Side-chain swaps in a helical minibinder against a Vibrio secretion activator protein

The starting design is a minibinder of 94 residues that lays its first two helices against a largely helical surface of its target, a secretion activator protein from Vibrio.

Target sequence, possibly a single domain of the protein: MNHYDDFFEIIFDRLMESEFNFNNSPQERKHWTGGAVGRGELKGSKYGISAMSYPDQDIINLTKEQAMEIYYYDFYSPFKDEFSIPQCVMFQFLDSVIEHGIHNSVVFLQNALKVKPDGILGSVTIGAMKDAIPHEFVLHFIAERLDFISNYSSGKIHSQKWQERTSRNVKYAVADLKNI

Starting design: MFGKKDDDDDEEEEFEKKIVKLLAKFLRKAAKVLSKFDNEEEAKDEAAKVLEVIEKIFMKLKDMDDDDDDDDEKFEKAKKSIKLLEKLFEKFEE

Predicted starting complex, target first:
Amino acid sequence: MNHYDDFFEIIFDRLMESEFNFNNSPQERKHWTGGAVGRGELKGSKYGISAMSYPDQDIINLTKEQAMEIYYYDFYSPFKDEFSIPQCVMFQFLDSVIEHGIHNSVVFLQNALKVKPDGILGSVTIGAMKDAIPHEFVLHFIAERLDFISNYSSGKIHSQKWQERTSRNVKYAVADLKNI
Amino acid sequence: MFGKKDDDDDEEEEFEKKIVKLLAKFLRKAAKVLSKFDNEEEAKDEAAKVLEVIEKIFMKLKDMDDDDDDDDEKFEKAKKSIKLLEKLFEKFEE
């Protein structure tokens, strides 16, 4: 049973523009089941699903359909239904989760909402999201993410891959803002 | 002189990093200004325009890395990106 809402299918297609390929570069800690270079097994990542986050997953044989199920049930559906993350920022948040992890991405949301940035989607944060002004929230979230990258991952800024991904993500922010 | 060589490398890396930091600063300012608009549809349209300029700036950064151009051409492309940032800031000056 693979019936997903239309917006999730759009989001997933966008994410796969950057995350489609299998990658097992041994320098990346997320490719190791133990979460550090040389710790556990080197299983890599595929479709943005990493050995660190899913140490029991058969990464190299993961199908796109299996990845889509993981994204929907482990991320999109809970974030939409349980945590009330709004449609205007949902793609930006999920893309951030893949690149920076859940904790950092929730901190970006919380800073954009001007609530305590403890990395926990609690009732205060959920309440603030329901009152958020969509265009303010989206612009501020993107700003928080750019600041983080410039301070903690500044080598990426010179990557054509990152620059292109970031340009596409901003274009998608325009689309998502206009469709609400 | 080791420091001079290191300073030159740091300057190139700092330039692109500086552009990204300025974009983040501008986006926070735009978010604040646009949150105060009475007309929600107008505010969303203006936010989309801000984001479209940001998109173009990232495409210009990508083009800088693709080019086999000499340093003078890379500097001219970077100046265009800064000029777009200046136009964005001017739009939200009150």
């Amino acid at each position: 049973m693979n019936h997903y809402d239309d917006f999730f299918e759009i989001i997933f297609d966008r994410l796969m523009e950057s995350e489609f390929n299998f990658n097992n570069s041994p320098q990346e800690r997320k490719h190791w089941t133990g979460g550090a270079v040389g710790r556990g097994e080197l299983k890599g990542s595929k479709y943005g699903i990493s050995a660190m986050s899913y140490p029991d997953q058969d990464i190299i044989n993961l199908t796109k359909e299996q990845a889509m199920e993981i994204y929907y049930y482990d991320f999109y559906s809970p974030f939409k239904d349980e945590f009330s993350i709004p449609q205007c920022v949902m793609f930006q948040f999920l893309d951030s989760v893949i690149e920076h992890g859940i904790h950092n991405s929730v901190v970006f949301l919380q800073n954009a909402l001007k609530v305590k940035p403890d990395g926990i989607l609690g009732s205060v944060t959920i309440g603030a999201m329901k009152d958020a002004i969509p265009h303010e929230f989206v612009l501020h979230f993107i700003a928080e993410r750019l600041d983080f990258i410039s301070n903690y991952s500044s080598g990426k800024i010179h990557s054509q891959k990152w620059q292109e991904r970031t340009s596409r993500n901003v274009k998608y922010a325009v689309a998502d803002l206009k469709n609400i | 002189m080791f420091g001079k060589k290191d300073d030159d490398d740091d300057e190139e890396e700092e330039f692109e990093k500086k552009i990204v930091k300025l974009l983040a600063k501008f986006l926070r300012k735009a978010a604040k200004v646009l949150s105060k608009f009475d007309n929600e549809e107008e505010a969303k349209d203006e936010a989309a325009k801000v984001l479209e300029v940001i998109e173009k700036i990232f495409m210009k950064l990508k083009d800088m890395d693709d080019d086999d151009d000499d340093d003078d051409e890379k500097f001219e492309k970077a100046k265009k990106s800064i000029k777009l940032l200046e136009k964005l800031f001017e739009k939200f000056e009150e």

Every residue numbered above 100 belongs to the target, and all others mentioned belong to the binder. Helix 1 sets V20, A24, L27 and A31 along the target from L139 to I157, while R28 forms salt bridges with E144 and D147. Helix 2 runs from target H135 to Q160, seating L51 among L139, V170, A173 and V174, and F58 against L146 and W162.

All structures, and all verdicts on whether binding rises, falls or holds, are computed rather than measured. Each mutant is made from and compared with the current lead, initially the starting design.

1. With K21R, A24P, L51K and E55D, the binder may well bind far less avidly, the prediction suggests. No reliable pose emerges, so any explanation is an inference. Proline probably disrupts helix 1 where A24 meets A143, and lysine brings a charge into the nonpolar patch that holds L51. Either could be enough to unseat the binder.

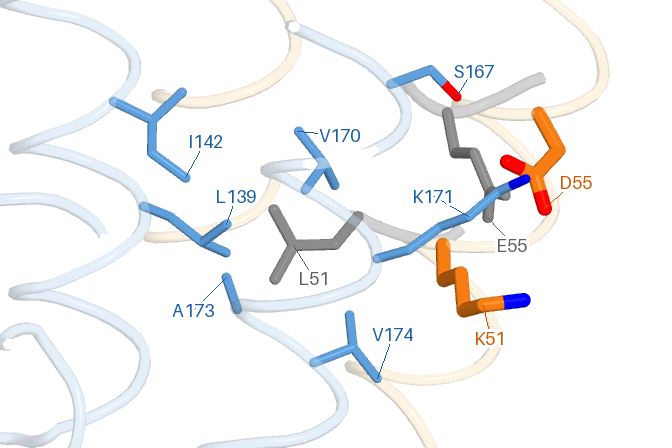
L51K and E55D near target L139, S167, V170 and K171, with old side chains gray, new ones orange and target residues blue. Each close-up shows one of several predicted models, with close polar atoms joined by dashes; the description keeps to bonds found in a majority of the models.

2. The way I see it, the set E12K, R28V, E55W and D66Y is a non-event for predicted binding. V28 keeps contact with H140 but gives up the salt bridges, while W55 spreads across W162, Q163 and T166, and K12 reaches H158. Either the new packing offsets the loss, or those bridges contribute little.

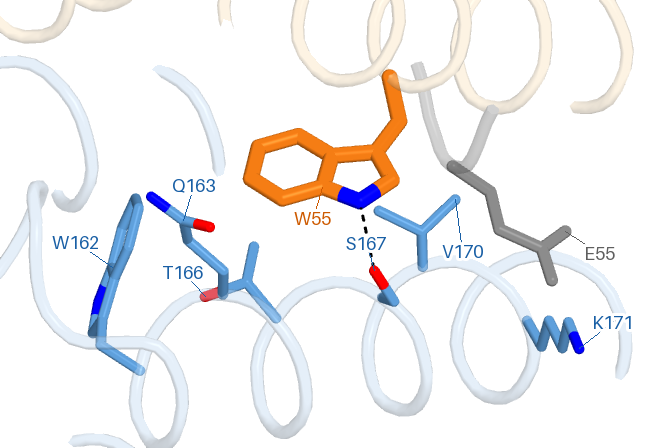
E55W beside target W162, Q163, T166, S167 and V170.

3. For A48I, K62A, D65L and S81V, the computed call is better. I48 rests on L177 and K178, which alanine only grazes. L65 trades a hydrogen bond to Q163 for packing along H158, S159 and Q160; A62 lies against Q163 and E164; and V81 stays off the interface. Added nonpolar contact along helix 2 is a plausible cause, though no swap is isolated. All four pass into the current lead.

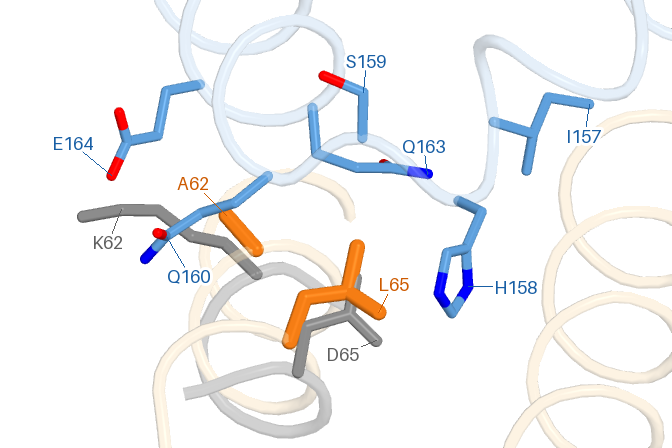
D65L and K62A near target H158, S159, Q160, Q163 and E164.

4. The F15L, E16I, M59F and D66K mutant is expected to be about as able to bind as the current lead. I16 settles against I157 and H158, but V20 loses I157, and F59 only brushes S167, where methionine packs. Positions 15 and 66 contribute little contact. The small changes appear to cancel, and none is kept.

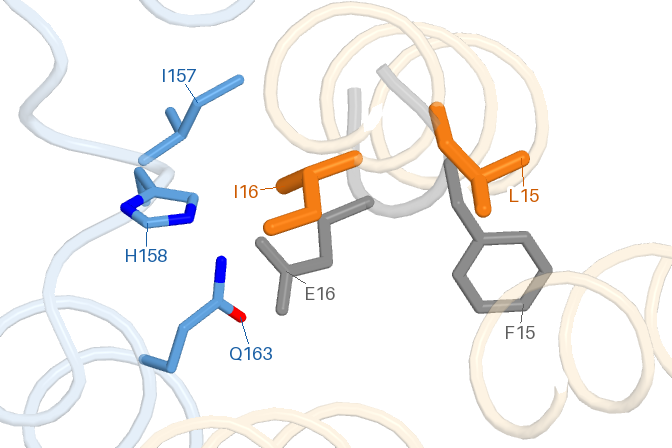
E16I and F15L, shown with target I157, H158 and Q163.

5. With L23Y, K44A, L61S and D66T, the binder is predicted to bind less avidly. Y23 and S61 both hydrogen-bond to Q163, but the packing of L61 on that residue is gone, and A44 scarcely reaches H135. The pose shifts, parting V20 from I157 and I54 from V170. The new polar contacts seem not to repay the lost packing.

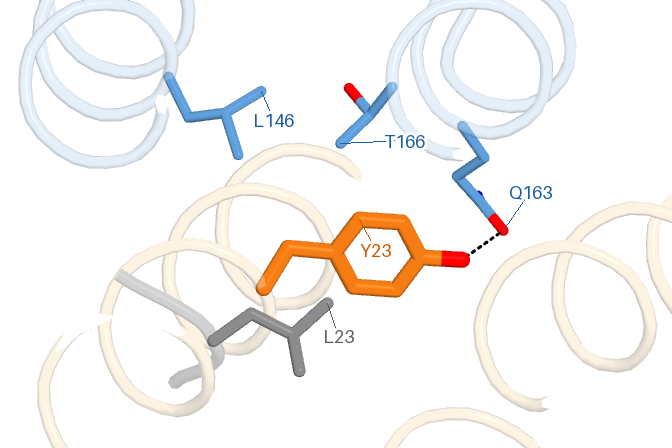
L23Y near target L146, Q163 and T166.

6. As I read the prediction, D8L, R28N, E40K and A47S together make little difference to binding. N28 exchanges the salt bridges for a hydrogen bond to H140, again suggesting that arginine is dispensable. Serine, close to alanine in size, keeps position 47 against H135 and L139. Position 40 remains marginal, and position 8 has no lasting contact.

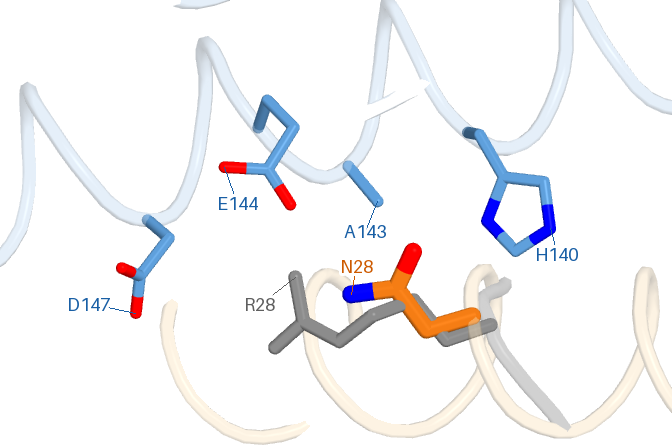
R28N beside target H140, A143, E144 and D147.

7. For A31P, A43V, L51Y and L61G, the computed call is worse. Y51 reaches farther than leucine and hydrogen-bonds to the backbone of H135, yet the pose shifts, with L27 losing L139 and I48 losing L177. The ring may be too bulky for this site. Proline and glycine also tend to destabilize helices, and G61 all but loses Q163.

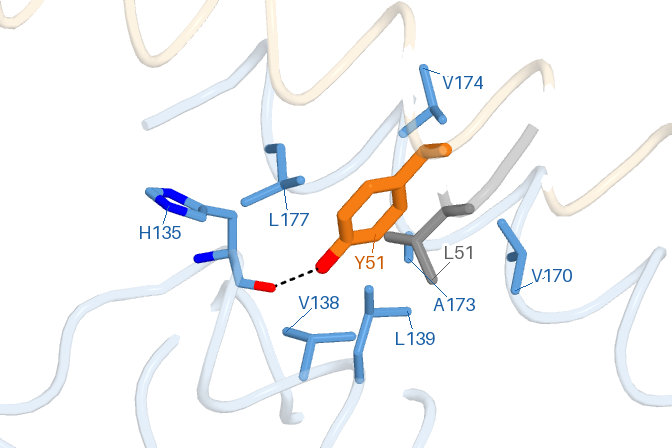
L51Y among target H135, L139, V170, V174 and L177.

8. The D9E, V20G, S35A and L51F mutant is expected to be much less able to bind. Glycine removes the side chain that fits among L146, I157 and W162. F51 extends to V138 and L177, while A43 and K44 come away from H135. A cavity under helix 1 and crowding under helix 2 are likely culprits, since contacts at positions 9 and 35 hardly change.

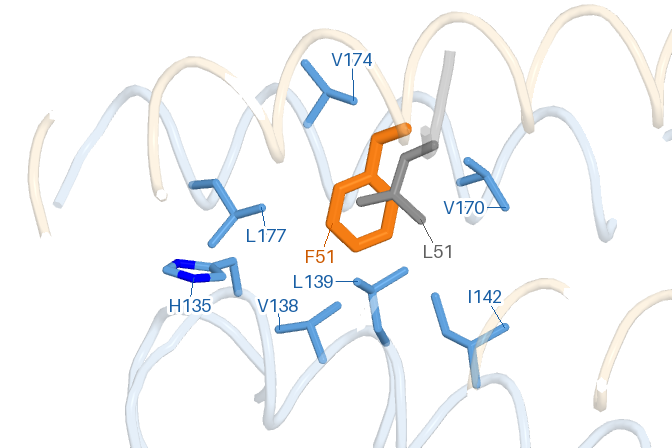
L51F among target V138, L139, V170, V174 and L177.

9. With E13M, K49E, M59Y and D66K, the modelled binder may well bind more avidly. M13 lies against H158, whereas glutamate only skims S154. Y59 loosens the contact with S167, K66 stays marginal, and E49 has no lasting partner. The methionine contact is the visible gain, but the contacts do not establish the cause. This mutant becomes the current lead.

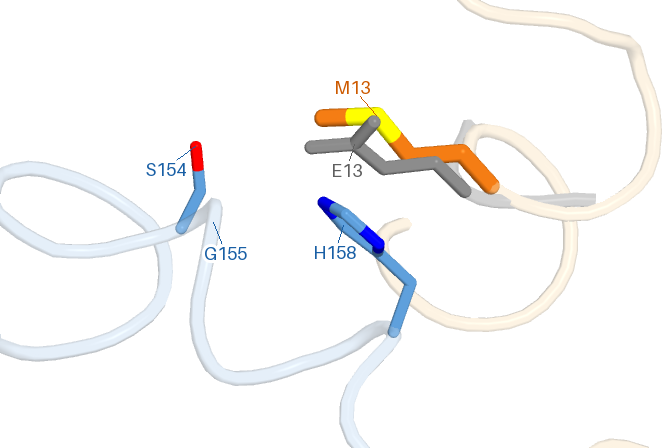
E13M near target S154, G155 and H158.

10. The way I see it, M13E, R28N, K44F and E90K leave predicted binding about where it is. The restored glutamate also rests on H158, which cautions against crediting methionine alone for the previous gain. N28 again bonds to H140 in place of the salt bridges. F44 replaces hydrogen bonds to the backbone of L177 and I180 with packing on L177, and K90 is off the interface.

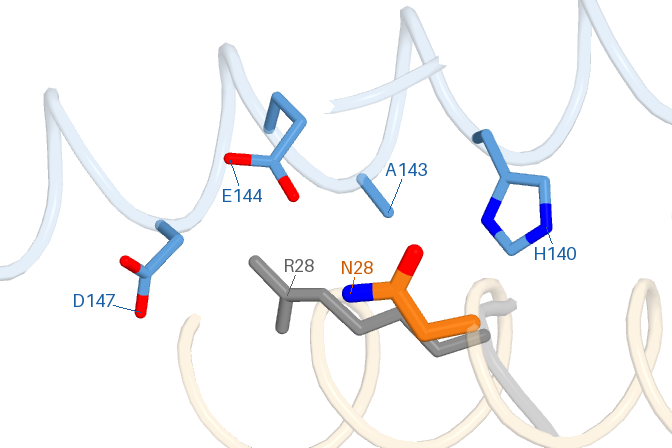
R28N with target H140, A143, E144 and D147.

11. For E16Q, L27F, L51F and E55N, the computed call is far worse. Both phenylalanines touch more of the target than the leucines do, but A24 and R28 lose packing on D147, and A47 loses L139. N55 bonds to S167 while giving up V170 and K171. Two rings converging on L139 and I142 probably overfill the core, so wider contact need not mean a better fit.

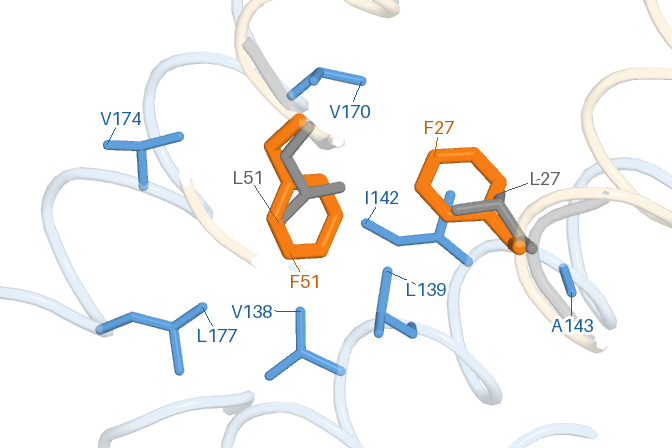
L51F and L27F around target V138, L139, I142, A143 and V170.

12. The V20M, E40Q, A43H and L61Q mutant is predicted to be less able to bind. M20 stretches to I149, S150 and S159, while K17, A24 and L27 each lose contact along the same helix, as if the longer side chain props it away. H43 forfeits the contact with H135, and Q40 has no lasting partner. A new hydrogen bond from Q61 to Q163 apparently fails to compensate.

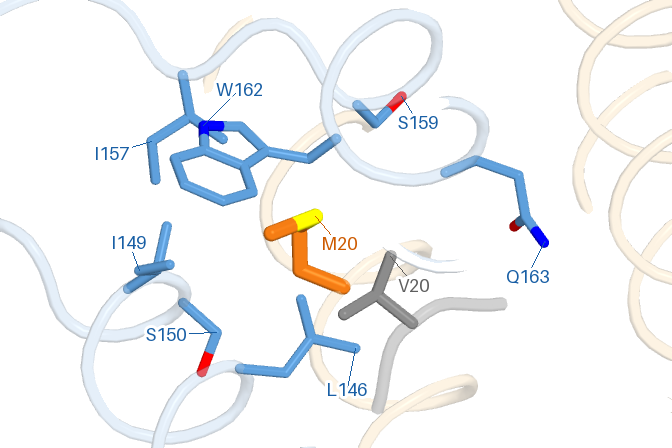
V20M among target L146, I149, S150, I157, S159 and W162.

13. With L27R, R28Y, E52G and L61I, the binder is expected to bind far less avidly. R27 abandons L139 and I142 and takes over the salt bridges to E144 and D147. Y28 and G52 make no stable contact, and A24 and A31 lose packing, although I61 still meets Q163. A charge at a nonpolar position seems to draw helix 1 out of place.

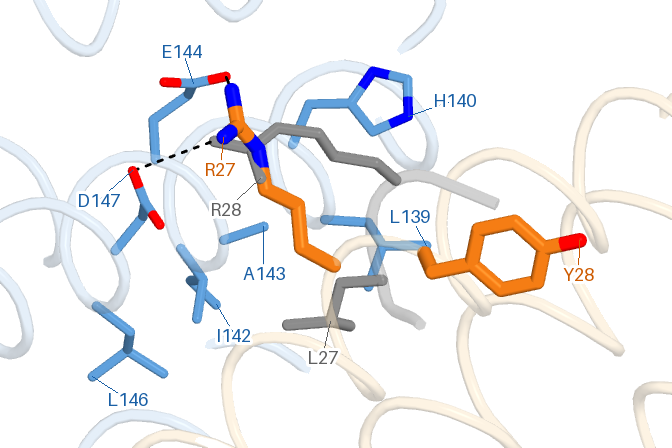
L27R and R28Y near target L139, I142, A143, E144 and D147.

14. On my reading, the set R28M, K44I, A47L and E52D is a large loss for predicted binding. The salt bridges of R28 and E52 disappear, along with the hydrogen bonds of K44. L47 reaches L177 as I48 loses it. Each of those polar links is lost in other mutants without evident cost, so the likelier causes are their combined removal or crowding at position 47.

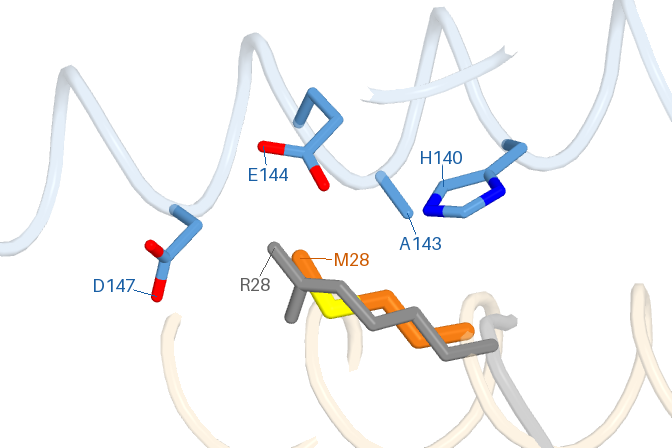
R28M beside target H140, A143, E144 and D147.

15. For A31R, E40V, E52Q and F58N, the computed call is no real difference. N58 gives up the ring's contacts with L146 and W162 but bonds to Q163, and Q52 loses the salt bridge to K178. R31 gains a salt bridge to E136 and hydrogen bonds to H140 and the backbone of A112. These may balance the losses, despite the like charge of K114 nearby.

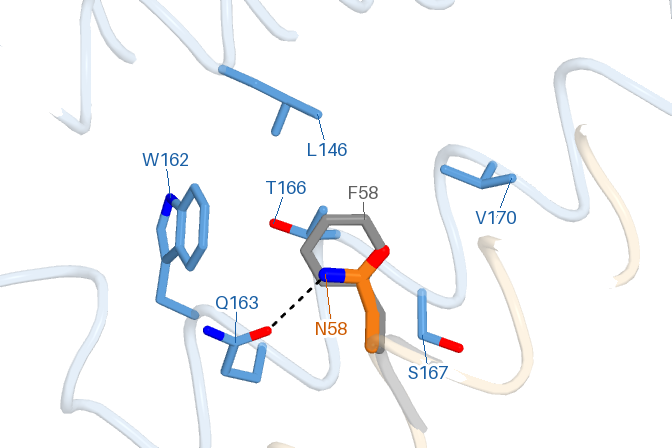
F58N near target L146, W162, Q163, T166 and S167.

16. The L23I, L34R, E40D and E55D mutant is modelled as less able to bind. R34 gains a salt bridge to E136, and D55 gains one to K171 while still bonding to S167. Positions 23 and 40 stay marginal. Although K17 loses I157 and E52 loses V174, the contacts do not clearly explain the decline.

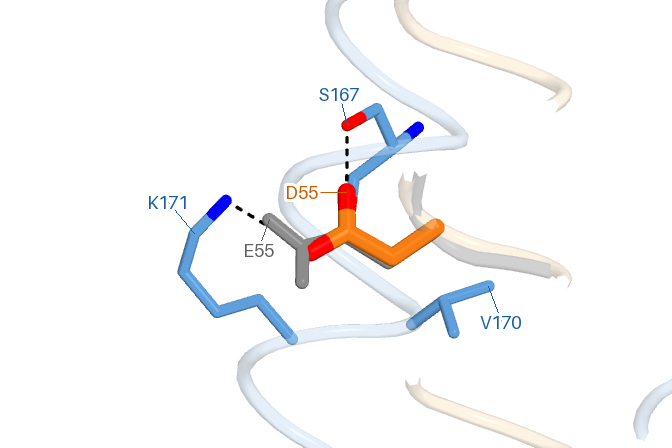
E55D beside target S167, V170 and K171.

17. With S35D, A47I, E55W and L65T, the modelled binder may well bind less avidly. D35 puts a negative charge next to E136, I47 adds bulk beside H135 and L139, and T65 trades packing on H158 for a hydrogen bond to Q163. W55 keeps the contacts of glutamate, so repulsion, crowding or lost nonpolar contact at the other sites seems the likelier cause.

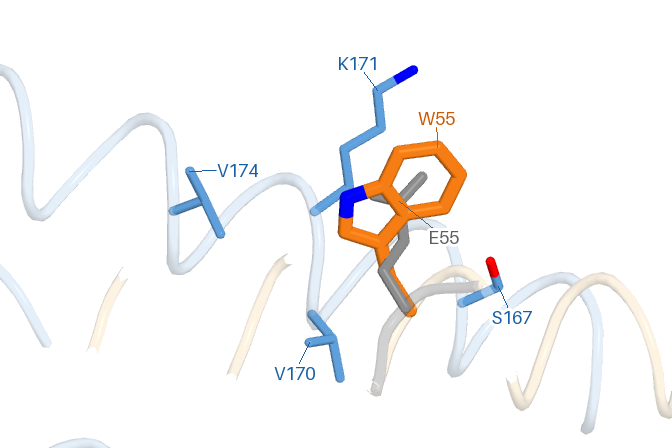
E55W near target S167, V170, K171 and V174.

The best design overall is mutant 9, which carries A48I, K62A, D65L and S81V together with E13M, K49E, M59Y and D66K. It is predicted to bind better than the starting design, and its interface is modelled with confidence.

Final design: MFGKKDDDDDEEMEFEKKIVKLLAKFLRKAAKVLSKFDNEEEAKDEAIEVLEVIEKIFYKLADMLKDDDDDDEKFEKAKKVIKLLEKLFEKFEE

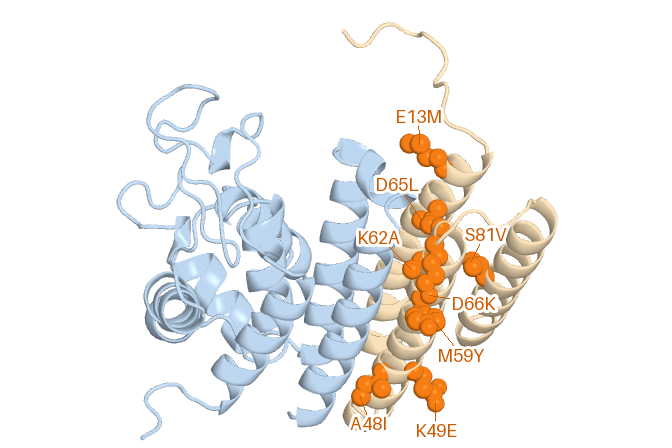
The whole final complex, with the target pale blue, the binder pale orange and side chains that differ from the start as orange spheres.

Because every mutant combines several swaps, the preferences of single positions remain inferences. The predictions favor a core of medium-sized aliphatic side chains: V20 against L146, I157 and W162, L27 against L139 and I142, and L51 against L139, V170 and V174. They also favor leucine at 61 beside Q163. Every mutant that alters one of these four fares worse. Small residues appear to suit the close approaches, with alanine at 24 and alanine or serine at 47. Toward the edges, the improved designs add nonpolar contact through I48 on L177 and K178, and through L65 and M13 around H158.

The salt bridges of R28 and E52, and even the ring of F58, look replaceable in some combinations, while added polar contacts guarantee no gain. The predictions favor avoiding charges or aromatic rings at 27 and 51, glycine or a long side chain at 20, bulk at 47, proline within helix 1, and an acidic residue facing target E136. Above all, they favor keeping the fit of the core and extending nonpolar contact at its margins.